The target is a bacterial cupin type-2 domain-containing protein.

Target sequence: MKFENLFAPANTPTTDEVFEKLLSTSHFTLERIISTGQATPPGEWYNQEQDEWVILLSGSAGLLFEAQDTIQVLRPGDYVHIPAHLRHRVEWTDSSQPPVWLALHYKKTSPDN

Starting minibinder sequence: EELLDEAEALAISLIAGLEAIRPNFSPEDADLLREAFERIAEQLRRYARRRRRRRRRRRRRRR

All structures here are modelled, and every binding outcome is a prediction computed from them, not a measurement.

## Mutant 1: positions 37, 40 and 50

Given Phe37→Leu, Ile40→Trp and Arg50→Glu in the binder's second helix, the model expects weaker binding than for the starting design, which stays in place. Binder Phe37 lies against target Leu30, Trp53 and Leu102, whereas the smaller leucine only grazes Leu102. Trp40 trades isoleucine's contacts with target Phe3, Leu6 and Leu102 for Leu22 and Leu30. Position 50 hardly participates either way, so disturbed hydrophobic packing is the likelier cause.

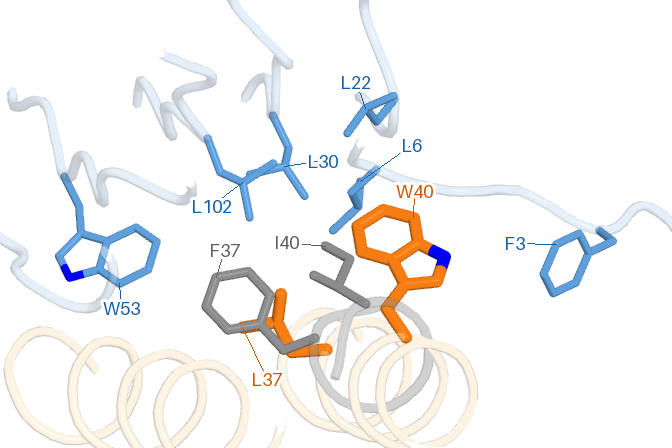
Ile40→Trp and Phe37→Leu near target Phe3, Leu6, Leu30, Trp53 and Leu102, with old side chains gray, new ones orange and target residues blue. Throughout, dashed lines are the polar contacts of just the one model drawn; the text goes by what most predictions agree on, which may be fewer bonds.

## Mutant 2: positions 25, 36 and 47

Here Phe25→Tyr, Ala36→Met and Tyr47→Phe sharply lower predicted binding and are dropped. The model cannot place this mutant reliably, so only the old contacts offer clues. Phe25, in the binder's loop, nestles among target Phe28, Leu104 and Tyr106, where an added hydroxyl may fit badly. On the second helix, Ala36 skims target Met1, Leu23 and Leu30, and Tyr47 rests on Phe7.

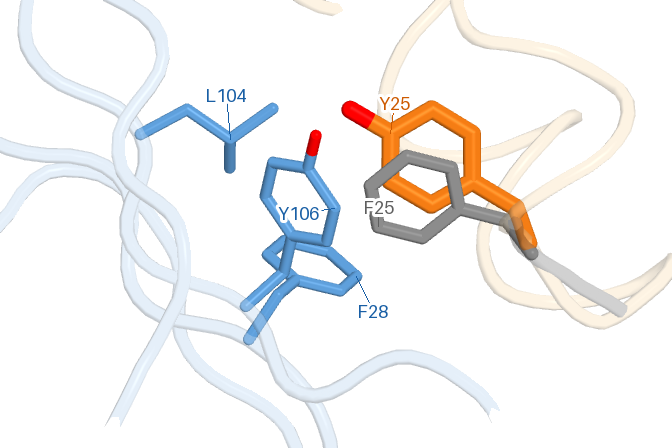
Phe25→Tyr, laid onto the earlier design's pose, with target Phe28, Leu104 and Tyr106.

## Mutant 3: positions 29, 40 and 46

With Asp29→Glu, Ile40→Val and Arg46→Tyr, the binder is expected to bind about as tightly, so the starting design remains. The longer Glu29 keeps target Phe28 and reaches His27 with a hydrogen bond. Val40 holds target Leu6 but lets go of Phe3 and Leu102, and Tyr46 finds no lasting partner. Gains and losses may cancel.

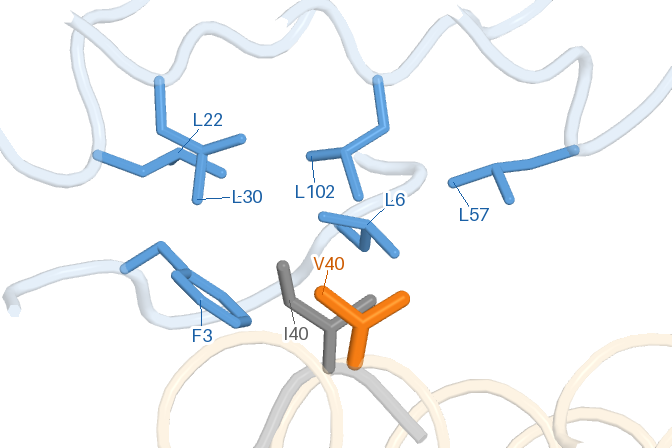
Ile40→Val with target Phe3, Leu6, Leu57 and Leu102.

## Mutant 4: positions 33 and 36

Predicted binding after Leu33→Glu and Ala36→Asp is greatly reduced, and neither change is kept. No dependable complex emerges. Leu33, on the binder's second helix, normally covers target Phe28 and Leu104, while Ala36 sits near Met1, Leu23 and Leu30. Burying carboxylates against such nonpolar side chains is probably costly.

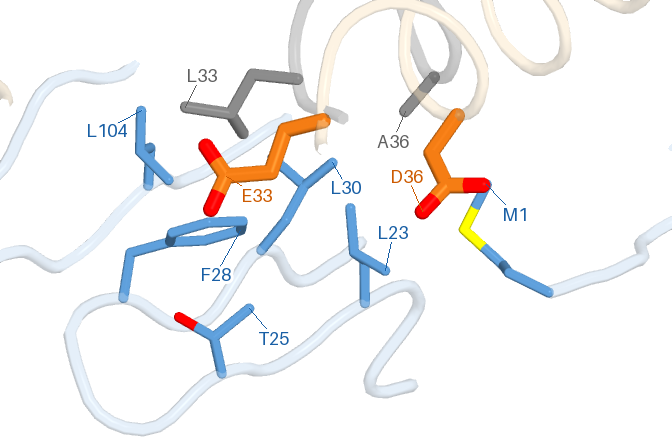
Leu33→Glu and Ala36→Asp, laid onto the earlier design's pose, with target Met1, Leu23, Phe28, Leu30 and Leu104.

## Mutant 5: positions 21, 25 and 40

The binder with Ile21→Val, Phe25→Glu and Ile40→Phe is predicted to fall far short of the starting design and is discarded. Its placement is uncertain. Valine shortens a first-helix side chain that meets target Trp53 and Tyr106, Glu25 replaces a well-packed ring with a charge, and Phe40 adds bulk beside target Phe3, Leu6 and Leu102. Any of these could contribute.

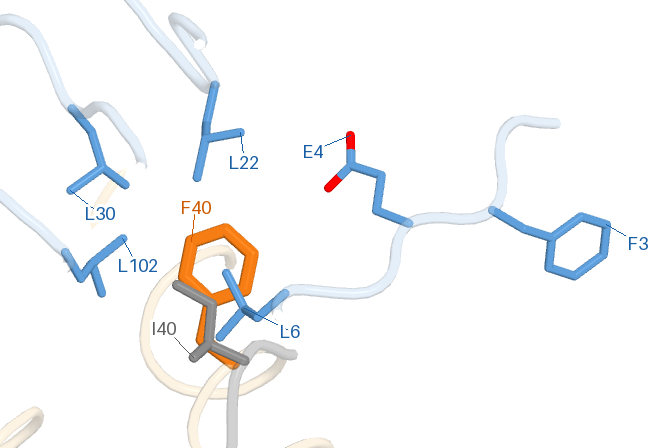
Ile40→Phe with target Phe3, Leu6, Leu30 and Leu102.

## Mutant 6: positions 24, 37 and 50

Asn24→Leu, Phe37→Leu and Arg50→Val likely make a much poorer binder, so the starting design stands. The model settles on no clear arrangement. Asn24, at the end of the binder's first helix, loses its polar amide beside target Tyr106 and Lys108, while Arg50 was only marginally involved. Phe37→Leu again accompanies a decline, suggesting that the ring matters without proving it.

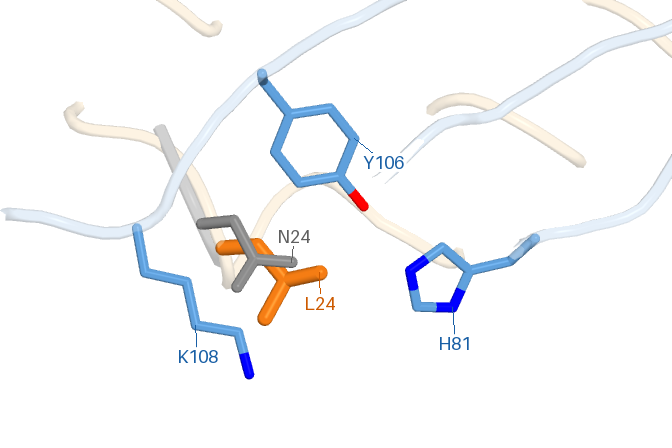
Asn24→Leu with target His81, Tyr106 and Lys108.

## Mutant 7: positions 10, 25 and 40

Given Leu10→Ala, Phe25→Tyr and Ile40→Val, the model expects greatly diminished binding, and the changes are set aside. There is no trustworthy structure to inspect. Alanine removes most of a first-helix side chain that touches target Leu57 and Gly77. Val40 is tolerated in mutant 3, so suspicion falls on Ala10 and the recurring Tyr25.

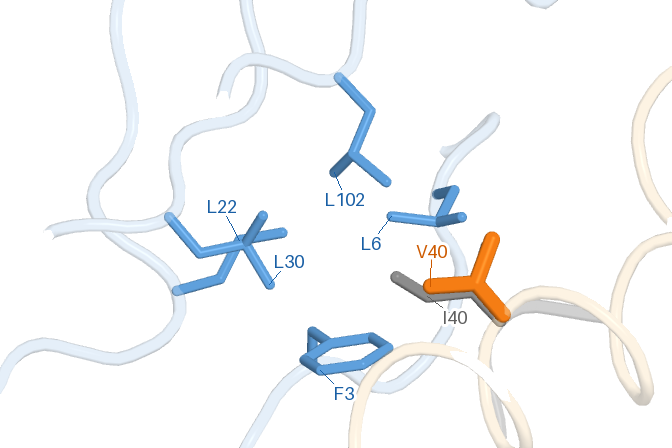
Ile40→Val with target Phe3, Leu6, Leu30 and Leu102.

## Mutant 8: positions 10 and 44

Here Leu10→Thr and Leu44→Val raise predicted binding, making this the best design so far. Thr10 retains leucine's contacts with target Leu57 and Gly77 and adds a hydrogen bond to the Gly77 backbone. Val44, on the second helix, still meets target Phe7. Binder Leu14 now reaches target Leu57, and binder Gln43 hydrogen-bonds to the target's Leu6 backbone. The shorter side chains may let both helices seat better.

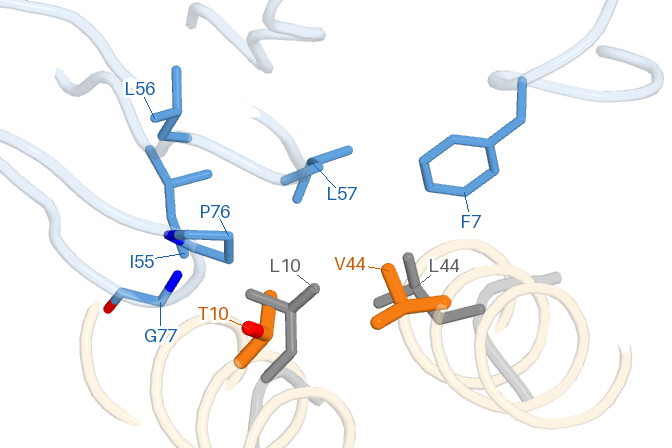
Leu10→Thr and Leu44→Val with target Phe7, Leu57 and Gly77.

## Mutant 9: positions 18, 29 and 40

With Leu18→Ala, Asp29→Glu and Ile40→Val, the binder is expected to bind more tightly than mutant 8, and all three are carried forward. Ala18, on the first helix, gives up only a faint touch on target Trp53. Glu29 again hydrogen-bonds to target His27. Val40 loses target Phe3 but keeps Leu6 and Leu102 and gains Leu57, as does binder Val44. The last two changes bring no gain in mutant 3, so their value may depend on the surrounding residues.

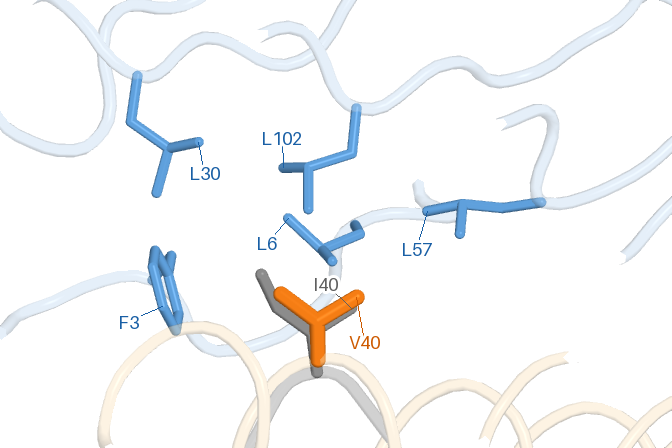
Ile40→Val with target Phe3, Leu6, Leu57 and Leu102.

## Mutant 10: positions 10 and 21

Predicted binding after Thr10→Val and Ile21→Leu is essentially unchanged, leaving mutant 9 in place. Val10 forfeits the hydrogen bond to target Gly77 but adds contact with Pro76. Leu21 keeps target Trp53 and Leu104 and extends to Tyr106. Either the hydrogen bond is dispensable or the extra packing offsets its loss.

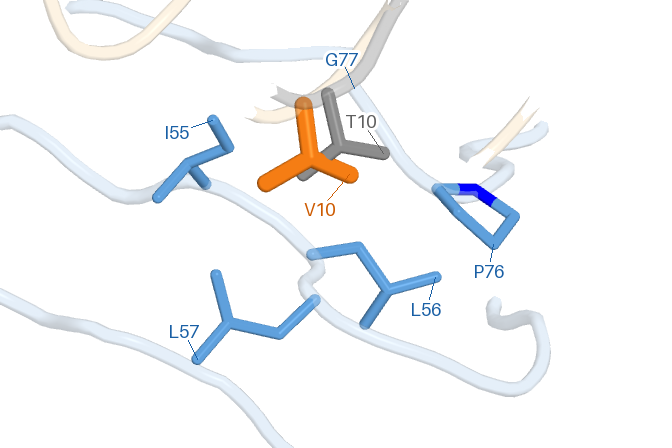
Thr10→Val with target Leu57, Pro76 and Gly77.

## Mutant 11: positions 6, 21 and 25

The binder with Glu6→Val, Ile21→Lys and Phe25→Thr is predicted to do far worse than the best design so far and is dropped. The model cannot tell how it would sit. Glu6, early in the first helix, had touched target Pro76. Lys21 would bring a charge to target Trp53 and Leu104, and a threonine seems too small to replace the binder's Phe25 among target His27, Phe28, Leu104 and Tyr106.

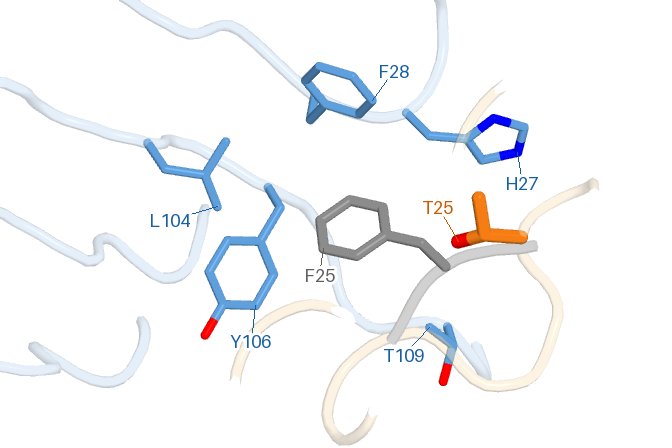
Phe25→Thr with target His27, Phe28, Leu104 and Tyr106.

## Mutant 12: positions 21, 39 and 47

Ile21→Leu, Arg39→Glu and Tyr47→Glu likely make a better binder than mutant 9, and this becomes the best design so far. Leu21 again adds target Tyr106 to Trp53 and Leu104. On the second helix, Glu39 exchanges arginine's hydrogen bond to the target's Met1 backbone for a salt bridge with Lys2, and Glu47 maintains contact with Phe7. Binder Asn24 also gains a backbone hydrogen bond with target Thr109. No single change can claim the credit.

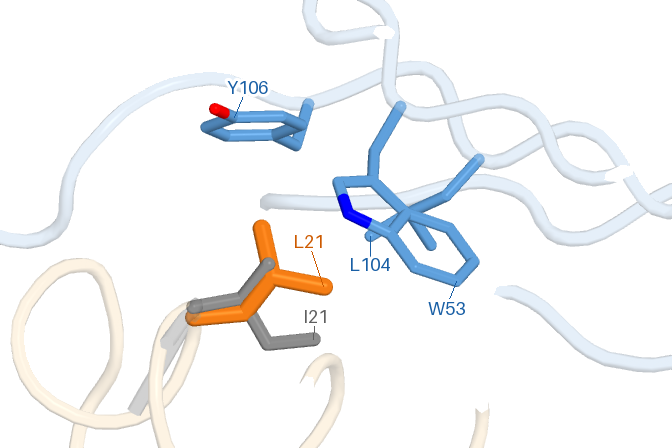
Ile21→Leu with target Trp53, Leu104 and Tyr106.

## Mutant 13: positions 21 and 51

Given Leu21→Phe and Arg51→Gln, the model expects diminished binding, so mutant 12 stays. Phe21 touches the same target residues as leucine, but binder Asn24 loses target Tyr106 and Thr109, and binder Phe25 loses Leu104. The larger ring seems to displace its neighbors. Gln51 gives up only glancing contact with target Phe7 and Ser58.

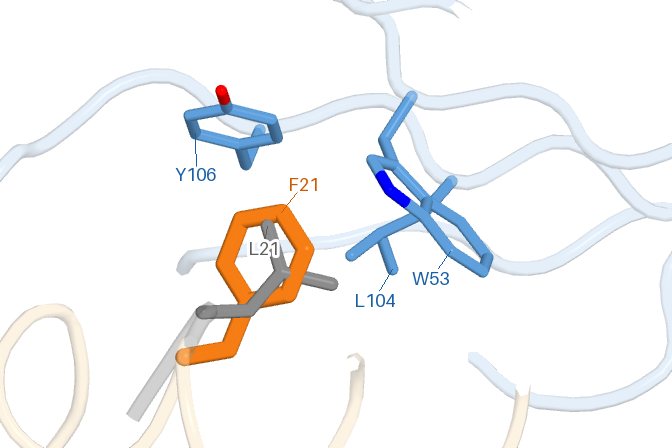
Leu21→Phe with target Trp53, Leu104 and Tyr106.

## Mutant 14: positions 25 and 39

Here Phe25→Tyr and Glu39→Val lower predicted binding and are not adopted. Tyr25 stays against target His27, Phe28 and Tyr106 but leaves Leu104, perhaps because its hydroxyl resists burial. Val39 keeps target Phe3 and loses the Lys2 salt bridge. Every mutant containing Tyr25 fares worse, although it always comes with other changes.

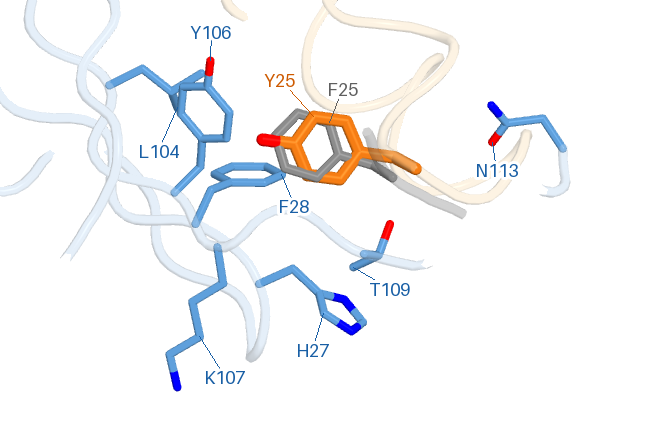
Phe25→Tyr with target His27, Phe28, Leu104 and Tyr106.

## Mutant 15: positions 20, 35 and 48

With Ala20→Gln, Glu35→Arg and Ala48→Tyr, the binder is expected to bind just as tightly, and mutant 12 is retained. Neither alanine had a steady partner. Gln20 now hydrogen-bonds to target Tyr79, and Tyr48 to the Leu57 backbone, while position 35 still only brushes target Met1. Such peripheral bonds may do little more than replace bonds to water.

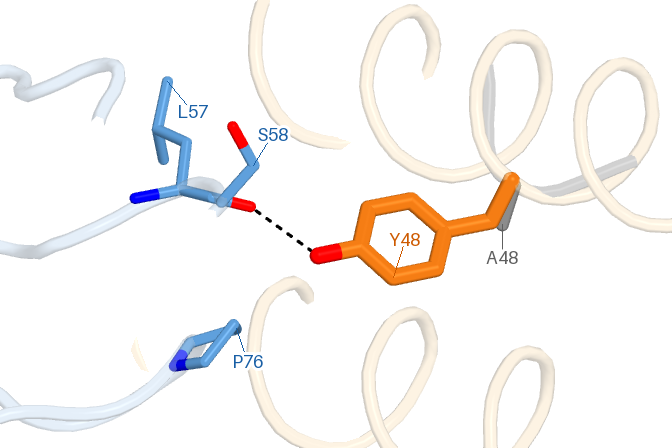
Ala48→Tyr with target Leu57, Ser58 and Pro76.

## Mutant 16: positions 29 and 47

Predicted binding after Glu29→Lys and Glu47→Asp holds roughly steady, so neither is taken up. Lys29 lies against target Thr25 and His27 without glutamate's hydrogen bonds, and Asp47 still touches Phe7. Binder Glu39 loses its salt bridge to target Lys2, and binder Asn24 its bonds to Thr109. Apparently none of these polar links is essential.

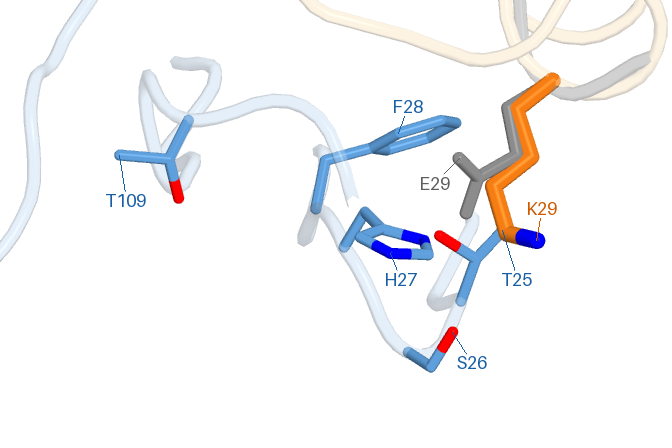
Glu29→Lys with target Thr25, His27 and Phe28.

## Mutant 17: positions 21, 40 and 55

The binder with Leu21→Tyr, Val40→Ala and Arg55→Tyr is predicted to underperform the best design so far and is set aside. Tyr21 adds a hydrogen bond to target Tyr106, but as with Phe21, binder Asn24 slips off Tyr106 and binder Phe25 off Leu104. Ala40 scarcely reaches target Phe3, Leu6 and Leu102 and loses Leu57, probably leaving a gap. Position 55 has no stable contact either way.

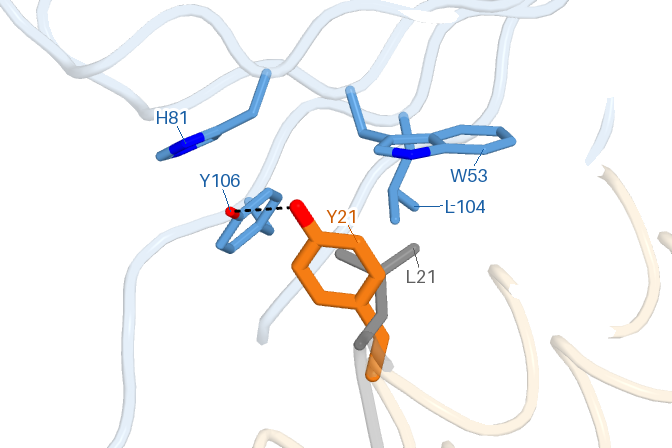
Leu21→Tyr with target Trp53, Leu104 and Tyr106.

## Mutant 18: positions 29 and 37

Glu29→Asp and Phe37→Tyr likely leave the binder on par with mutant 12, and are not kept. Asp29 drops the hydrogen bonds to target Thr25 and His27 and rests on Thr25 and Phe28. Tyr37 preserves phenylalanine's packing against target Leu30, Trp53 and Leu102, so this site seems to accommodate a hydroxyl.

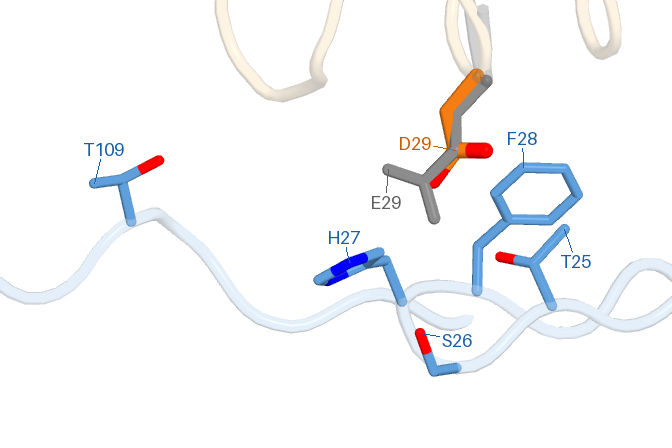
Glu29→Asp with target Thr25, His27 and Phe28.

## The resulting design

Mutant 12 is the best overall, with a confidently modelled interface and far better predicted binding than the start. It carries Leu10→Thr, Leu18→Ala, Ile21→Leu, Asp29→Glu, Arg39→Glu, Ile40→Val, Leu44→Val and Tyr47→Glu.

Final sequence: EELLDEAEATAISLIAGAEALRPNFSPEEADLLREAFEEVAEQVRREARRRRRRRRRRRRRRR

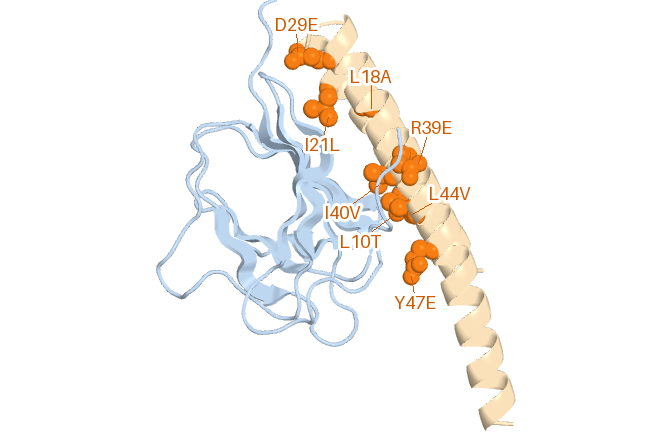
The whole final complex, with the target pale blue, the binder pale orange and side chains that differ from the start as orange spheres.

## What the target wants

The predictions favor a closely fitted hydrophobic face, though every inference here rests on grouped changes. Binder Leu21, Phe25, Leu33 and an aromatic ring at 37 cover the target's strand residues Phe28, Leu30, Trp53, Leu102, Leu104 and Tyr106. Position 21 suits leucine or isoleucine, and 25 is best left as phenylalanine. Valines at 40 and 44 fit against target Phe3, Leu6, Phe7 and Leu57, and threonine or valine at 10 suits Leu57 and Gly77.

The rim is more forgiving. Binder position 29 accepts either charge, 47 accepts an acid, and Glu39 complements target Lys2, although extra polar bonds do not reliably improve predicted binding.

The predictions argue against charges at 21, 25, 33 or 36, aromatic bulk at 21 or 40, tyrosine or threonine at 25, and shrinking 37 to leucine or 40 to alanine.